The target is 4a-hydroxytetrahydrobiopterin dehydratase from a Marinimicrobia bacterium.

Target sequence: MDCLCIGYSNNLAFLMFKDLDNWEYENNAISRTFEFSSYLSGVSFLTKVASLADELNHHPDMTLSWCKVHIVLTTHDSGDVTDKDVALAKLCDQHFKD

Starting antibody Fv, numbered sequentially along each chain: VH: EVQLQESGPSLVKPSQTLSLTCSVTGDTNTKERLSWIRKFPGNKLEYMGYIKYDGGTKYHPSLKSRISITRDTSKNQYYLQLNSVTTEDTATYYCARDDGQYWGQGTSVTVSS VL: DIVLTQSPATLSVTPGDSVSLSCRASQSADNIVHWYQQKSHESPRLLIKYADFLNSGIPSRFSGSGSGTDFTLSINSVETEDFGMYFCQQLLKSPTTFGGGTKLEIK

Folding the sequences together gives this model.
Amino acid sequence: MDCLCIGYSNNLAFLMFKDLDNWEYENNAISRTFEFSSYLSGVSFLTKVASLADELNHHPDMTLSWCKVHIVLTTHDSGDVTDKDVALAKLCDQHFKD
Amino acid sequence: EVQLQESGPSLVKPSQTLSLTCSVTGDTNTKERLSWIRKFPGNKLEYMGYIKYDGGTKYHPSLKSRISITRDTSKNQYYLQLNSVTTEDTATYYCARDDGQYWGQGTSVTVSS
Amino acid sequence: DIVLTQSPATLSVTPGDSVSLSCRASQSADNIVHWYQQKSHESPRLLIKYADFLNSGIPSRFSGSGSGTDFTLSINSVETEDFGMYFCQQLLKSPTTFGGGTKLEIK
């Protein structure tokens, strides 16, 4: 089945999310699960993200599970993903494995 | 429509306290921080600090001993105090929503004998 | 502190020229850099958020790029209303800092 609108119908979403290959867009939010070799590595990552988020005044929903951190980003005032969410998602990716 | 406006004295003597008010209208986003920024002669900008929705503050380290940012949520007003001013504090002072989207017109303050 | 160095200090151009303004950070600011325009006797106007997001209401001739330590503001086909000062700001690390500015002036 050929989609005549590949890239076209998603042009804004494509431009906004092009550097976020590991993030999923659903229900007006983006999310990613980060996996770690130990539980405490996940805690350290979560703590780093929380500090960055607080400084940027934009706070994700974060869930700590066994060796995993699940991060969900949306802008509630807008009811969808904004530049604030994309910026923080990029920070998460950059600081993953640090 | 969001509007910010600074008010206060245009002339302050050295060693006195500079007190400025920022009046905010139209802003329904209570989670945004309110910041103070000043522009020195020569077009250099300095971020002075912010106040959060819960009253928490963060200040530029070089000003931390002299600066106070406070608010009155019932009046939607924010206040800057800068103690022990010198001529080096002569600048145009702005209040701004910390996302950078809304700025007051700025108020020029001269510190002089 | 992250020091932001803007270059050139002054850029003289003719309307219709395309220009690029540089902002270099002394250490990584990741993508957390904003760009502002300030005309004489006006407040700063937010142009670009987070290095490459065009702020609402800003003409599409403005664009931003970069990450880490090197950031660029580009103006495609400068218009007469574009002359003025341009500042970058990093918001990654406290204290938040501004660059020294670039003056865009008519040749």

All structures and binding outcomes here are predictions from computer models, not measurements.

## Mutant 1: CDR-H2

Is VH Y50L/K58R predicted to outperform the starting design? No, the two are about on par, so the start remains the running best. Arg58 keeps the salt bridge that Lys58 makes with target Glu55. Tyr50 only grazes that glutamate and Leu50 makes no lasting contact, so little changes at the interface.

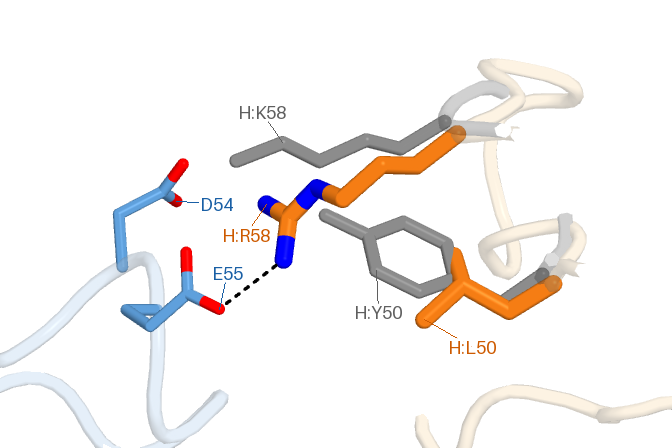
VH Y50L/K58R near target Asp54 and Glu55, with old side chains gray, new ones orange and target residues blue. Each close-up shows one of several predicted models, with close polar atoms joined by dashes; only those that persist from model to model count as bonds in the text.

## Mutant 2: CDR-L1 and CDR-L2

Does VL I32E/Y50F strengthen predicted binding? No, it becomes far weaker. Ile32 rests against target Leu56 and Leu91, while Glu32 reaches only Leu91. Phe50 keeps the tyrosine's packing on target Asp83, Lys84 and Ala87 and adds Leu56, but VH Asn29 loses its hydrogen bond to target Asp77. Placing a charge against leucines is a plausible cost, though neither substitution is tested alone.

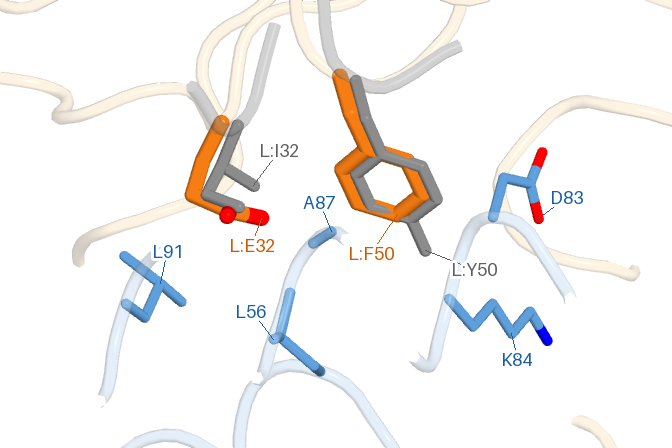
VL I32E/Y50F with target Leu56, Asp83, Lys84, Ala87 and Leu91.

## Mutant 3: CDR-H2 and CDR-L3

Is VH Y50A with VL L92F expected to make the binder stickier? No, it is likely less sticky. Ala50 gives up a marginal contact with target Glu55. The larger Phe92 adds target Leu52 to the existing Leu91 contact, and VL Ser94 gains a hydrogen bond to Glu55, but VL Asn31 stops packing on target Lys90. This mix of gains and losses does not clearly explain the decline.

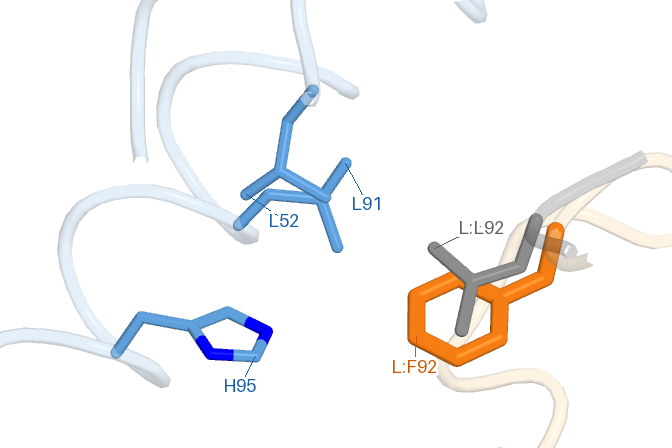
VL L92F with target Leu52, Leu91 and His95.

## Mutant 4: CDR-L1 and CDR-L2

Would you agree that VL N31E/Y50N is a better predicted binder than the running best? You should not, as it fares far worse. Glu31 packs on target Lys90 just as Asn31 does, without forming a salt bridge. Asn50 hydrogen-bonds to target Asp83 and still touches Ala87, but loses the ring's packing on Asp83 and Lys84. A small polar side chain may cover this stretch of helix too poorly.

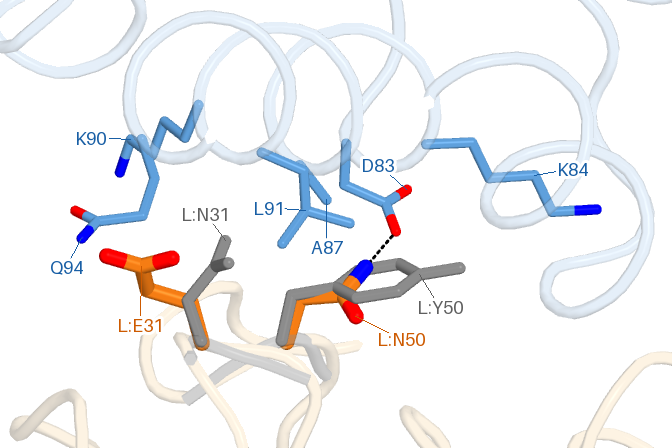
VL N31E/Y50N with target Asp83, Lys84, Ala87, Lys90, Leu91 and Gln94.

## Mutant 5: neighbors in CDR-L1

Does VL N31G/I32A outperform the running best in the model? No, it underperforms. Asn31 and Ile32 together cover target Lys90, Leu56 and Leu91, whereas Gly31 and Ala32 merely brush the leucines. VL Tyr50 also loses its packing on target Asp83. The smaller residues probably leave this nonpolar patch underfilled.

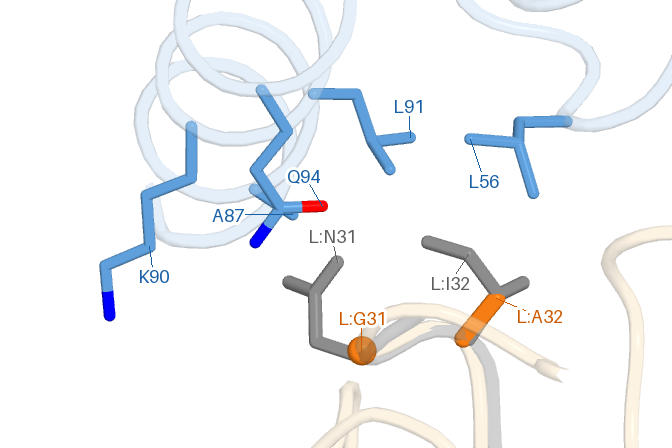
VL N31G/I32A with target Leu56, Ala87, Lys90, Leu91 and Gln94.

## Mutant 6: the VL framework and CDR-L2

Is VL K49R/Y50H predicted to strengthen binding? No, it weakens it. Framework Arg49 preserves the lysine's salt bridge with target Asp83. His50 keeps the packing on target Asp83, Lys84 and Ala87 and adds a hydrogen bond to Asp83. The local contacts therefore do not explain the result, although VH Asn29 again loses its hydrogen bond to target Asp77.

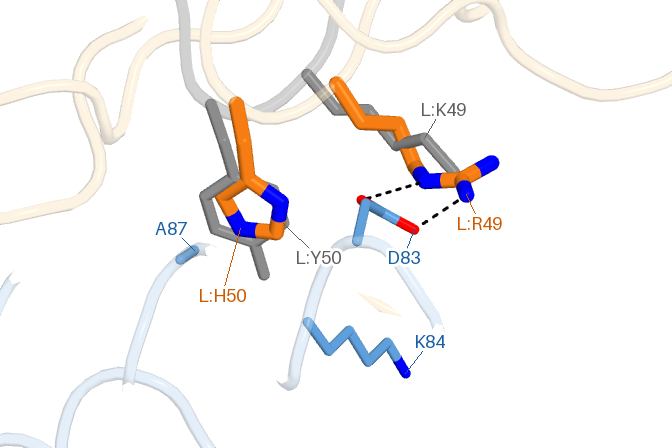
VL K49R/Y50H with target Asp83, Lys84 and Ala87.

## Mutant 7: CDR-H2 and CDR-L1

Is VH Y53F with VL N31H likely to be stickier in the model? Yes, and the pair becomes the running best. Asn31 packs only on target Lys90. His31 spreads across target Ala87, Lys90 and Leu91, and hydrogen-bonds to Gln94 and the Ala87 backbone. VH position 53 makes no stable contact with either ring, so the histidine, both flat and polar, is the likelier source of the gain, though it is not isolated.

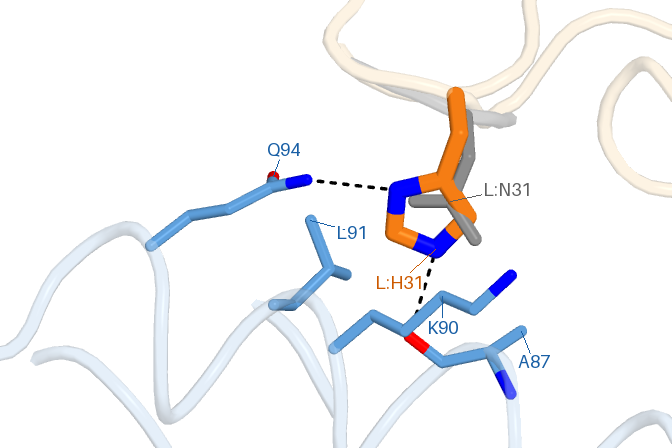
VL N31H with target Ala87, Lys90, Leu91 and Gln94.

## Mutant 8: CDR-L2

Does the claim hold that VL Y50M/F53D is a better predicted binder? It does not: the mutant fares far worse, and its placement on the target is too uncertain to assign contacts. In the running best, Tyr50 lies on target Asp83, Lys84 and Ala87, and Phe53 also rests on Asp83. Removing both rings and adding a negative charge near that aspartate could each be costly.

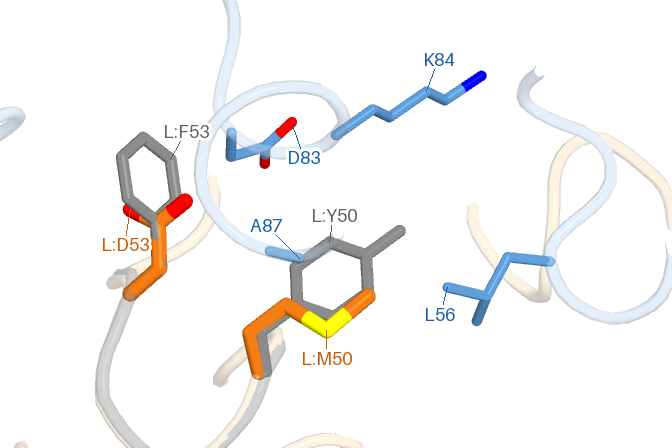
VL Y50M/F53D laid onto the running best's pose, with target Leu56, Asp83, Lys84 and Ala87.

## Mutant 9: VH position 58

Is VH K58N computed to outperform the running best? No, it is about level and is not kept. The shorter, neutral Asn58 drops the salt bridge to target Glu55, and VH Lys52 loses its bridge to target Asp54. Meanwhile, the VL Ser94 backbone gains a hydrogen bond to Glu55. Since arginine is also tolerated, position 58 appears to matter little.

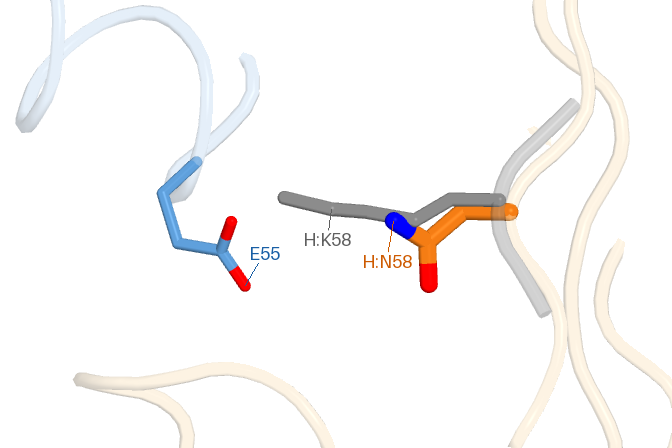
VH K58N beside target Glu55.

## Mutant 10: VL position 30

Does VL D30E strengthen modeled binding? Yes, and it joins the running best. Asp30 packs on target Leu91 and Gln94 and hydrogen-bonds to His95. Glu30 keeps that bond and the Leu91 contact, but now packs on His95 in place of Gln94. Its extra methylene may give a better fit against His95, even though VL His31 loses its hydrogen bond to Gln94.

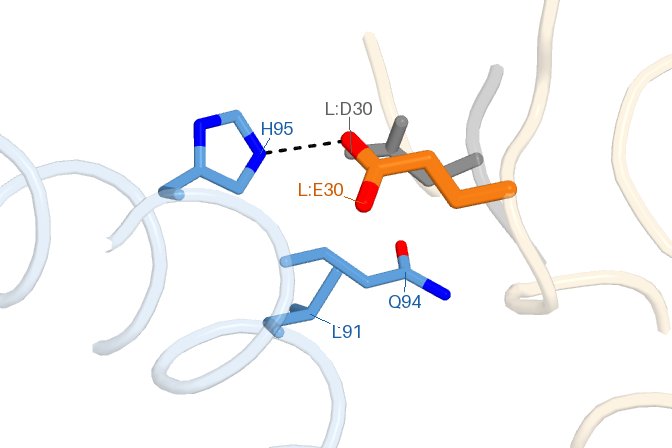
VL D30E with target Leu91, Gln94 and His95.

## Mutant 11: CDR-H1 and CDR-L1

Should VH R33W with VL E30R be stickier, according to the prediction? No, it is likely far less sticky. Arg33 hydrogen-bonds to the backbone of target Glu55 and packs on Asn57. Trp33 loses that bond, although it packs on Asp54, Glu55 and Asn57 and hydrogen-bonds to Asn57. Arg30 abandons target His95, packing on Leu91 and Gln94 and forming a salt bridge with target Asp98. The new contacts seem not to replace the old, but either substitution could be responsible.

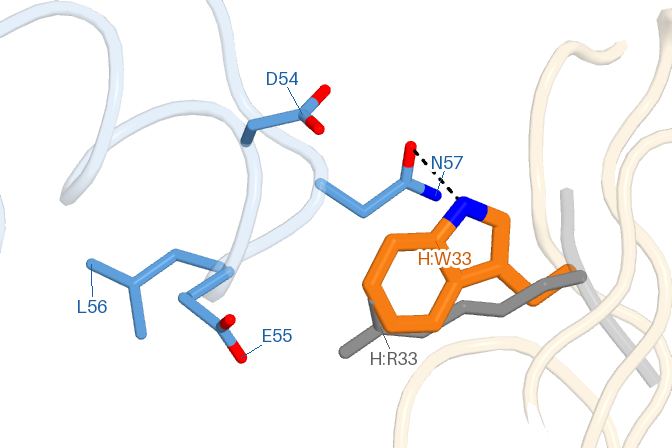
VH R33W with target Asp54, Glu55, Leu56 and Asn57.

## Mutant 12: CDR-L2 and CDR-L3

Would you agree that VL F53R/L92H improves on the running best's predicted binding? You should not, as it comes out worse. Phe53 packs on target Asp83 and Val86. Arg53 forms a salt bridge with Asp83 and hydrogen-bonds to the backbone of target Met16, but leaves Val86 and brings its positive charge close to target Lys90. Position 92 touches the target only lightly with either residue. Repulsion and lost nonpolar packing may outweigh the new bonds.

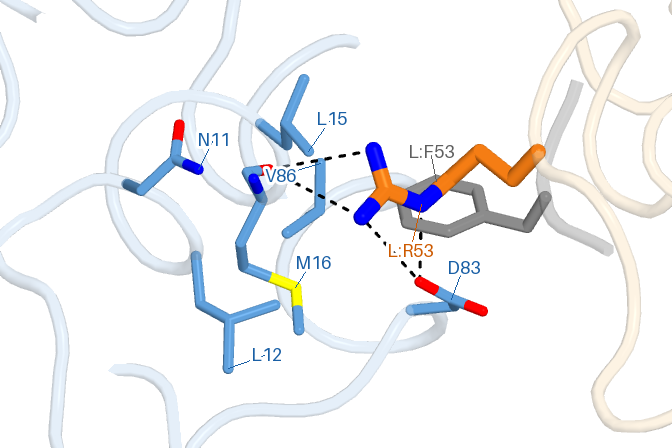
VL F53R with target Asn11, Leu12, Leu15, Met16, Asp83 and Val86.

## Mutant 13: CDR-H2 and CDR-L1

Is VH K52R with VL H31L predicted to beat the running best? No, it falls short. Lys52 forms a salt bridge with target Asp54, which Arg52 hardly reaches. Leu31 keeps the histidine's packing on target Ala87, Lys90 and Leu91, but its side chain cannot hydrogen-bond to the Ala87 backbone. Either lost polar contact could contribute.

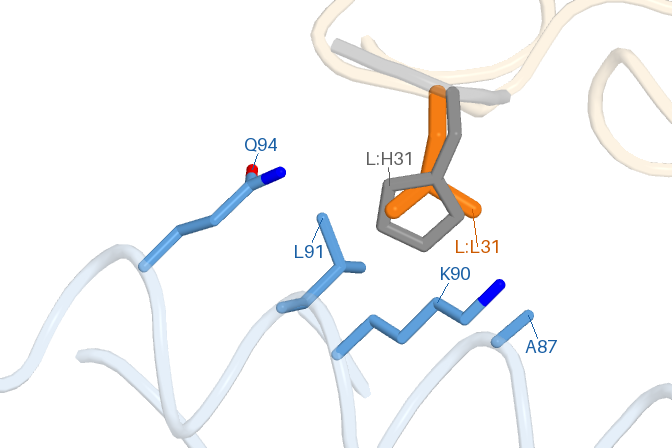
VL H31L with target Ala87, Lys90, Leu91 and Gln94.

## Mutant 14: CDR-H1 and CDR-L3

Does VH T28S with VL T96H strengthen computed binding? Yes, and both are carried forward. Thr96 only skims target Glu55, while the longer His96 hydrogen-bonds to it. VH Tyr50 and the VL Ser94 backbone also gain hydrogen bonds to Glu55, and the VH Lys31 backbone gains one to target Asn57. Neither Thr28 nor Ser28 makes a lasting contact, which suggests, without proving, that His96 drives the gain.

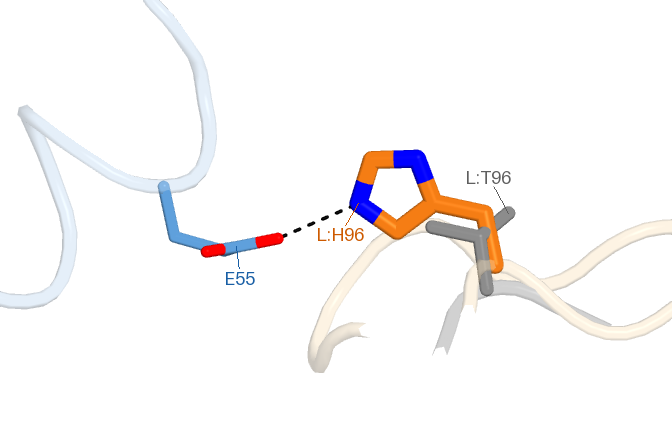
VL T96H beside target Glu55.

## Mutant 15: VH position 50

Is VH Y50F expected to make the binder stickier? No, it is about unchanged and is not kept. Removing the hydroxyl removes the hydrogen bond to target Glu55, while VL Ser94 gains another bond to that residue. With several partners around it, Glu55 can apparently spare this one.

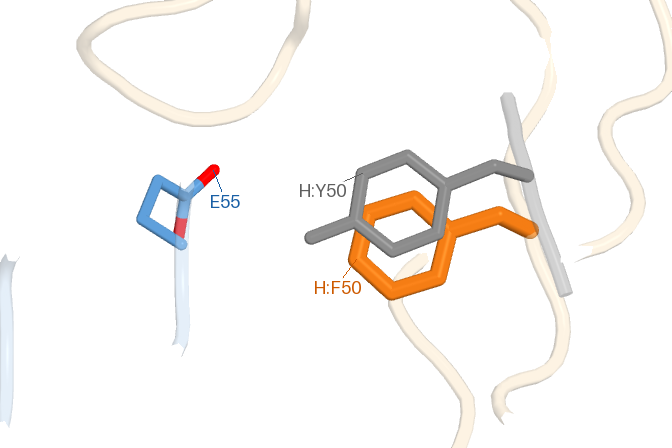
VH Y50F beside target Glu55.

## Mutant 16: VH position 31

Does the claim hold that VH K31S is a better predicted binder? No, it is about equal, and the running best stands. Both lysine and serine hydrogen-bond to target Asn57 through their own backbone, so the side chain probably matters little. VH Glu32 ends up near the like-charged target Asp77, with no evident net cost.

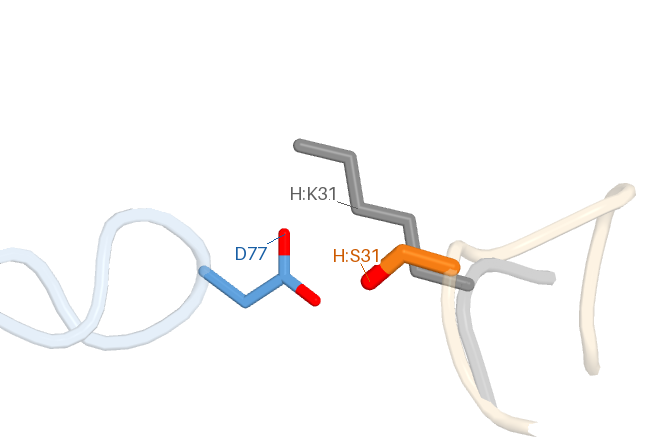
VH K31S near target Asp77.

## What the target wants

The best design overall is mutant 14, which carries VH T28S/Y53F and VL D30E/N31H/T96H. It has a confidently modeled interface and is predicted to bind far better than the start.

Final sequence: VH: EVQLQESGPSLVKPSQTLSLTCSVTGDSNTKERLSWIRKFPGNKLEYMGYIKFDGGTKYHPSLKSRISITRDTSKNQYYLQLNSVTTEDTATYYCARDDGQYWGQGTSVTVSS VL: DIVLTQSPATLSVTPGDSVSLSCRASQSAEHIVHWYQQKSHESPRLLIKYADFLNSGIPSRFSGSGSGTDFTLSINSVETEDFGMYFCQQLLKSPHTFGGGTKLEIK

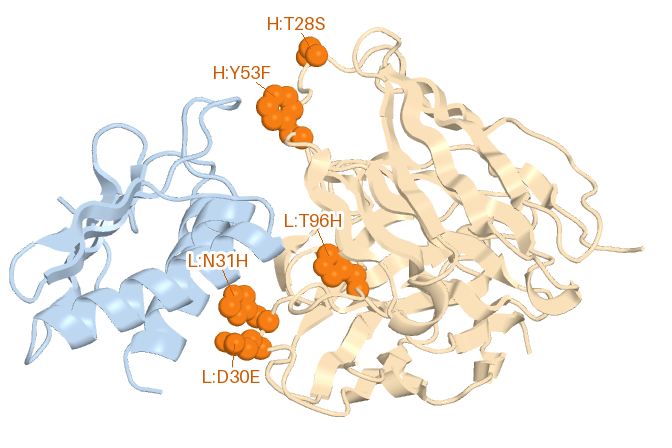
The final complex, with the target pale blue, the binder pale orange and side chains that differ from the start as orange spheres.

Along the target helix from Asp83 to His95, the predictions favor close packing combined with well-placed hydrogen bonds. That means glutamate at VL 30 for His95, histidine at VL 31 for Ala87, Lys90 and Leu91, and nonpolar Ile32 and Leu92 against the target's leucines. VL Tyr50 and Phe53 supply aromatic cover around target Asp83, and VL Lys49 pairs with its charge. Every mutant replacing VL Ile32, Tyr50, Phe53 or Leu92 fares worse, though each carries a second substitution.

Around target Asp54, Glu55 and Asn57, the predictions favor hydrogen-bond donors and positive charges, notably VL His96, VH Arg33 and VH Lys52. VH Asn29 bonds to target Asp77, and VH Glu32 and Asp98 pair with target Lys84. The side chains at VH 31, 50 and 58 appear more forgiving.

The predictions argue against shrinking or charging the residues that face the leucines, stripping the rings from CDR-L2, and placing like charges near target Asp83 or Lys90. They also discourage trading an established contact for a new salt bridge, since added bonds often accompany weaker modeled binding here.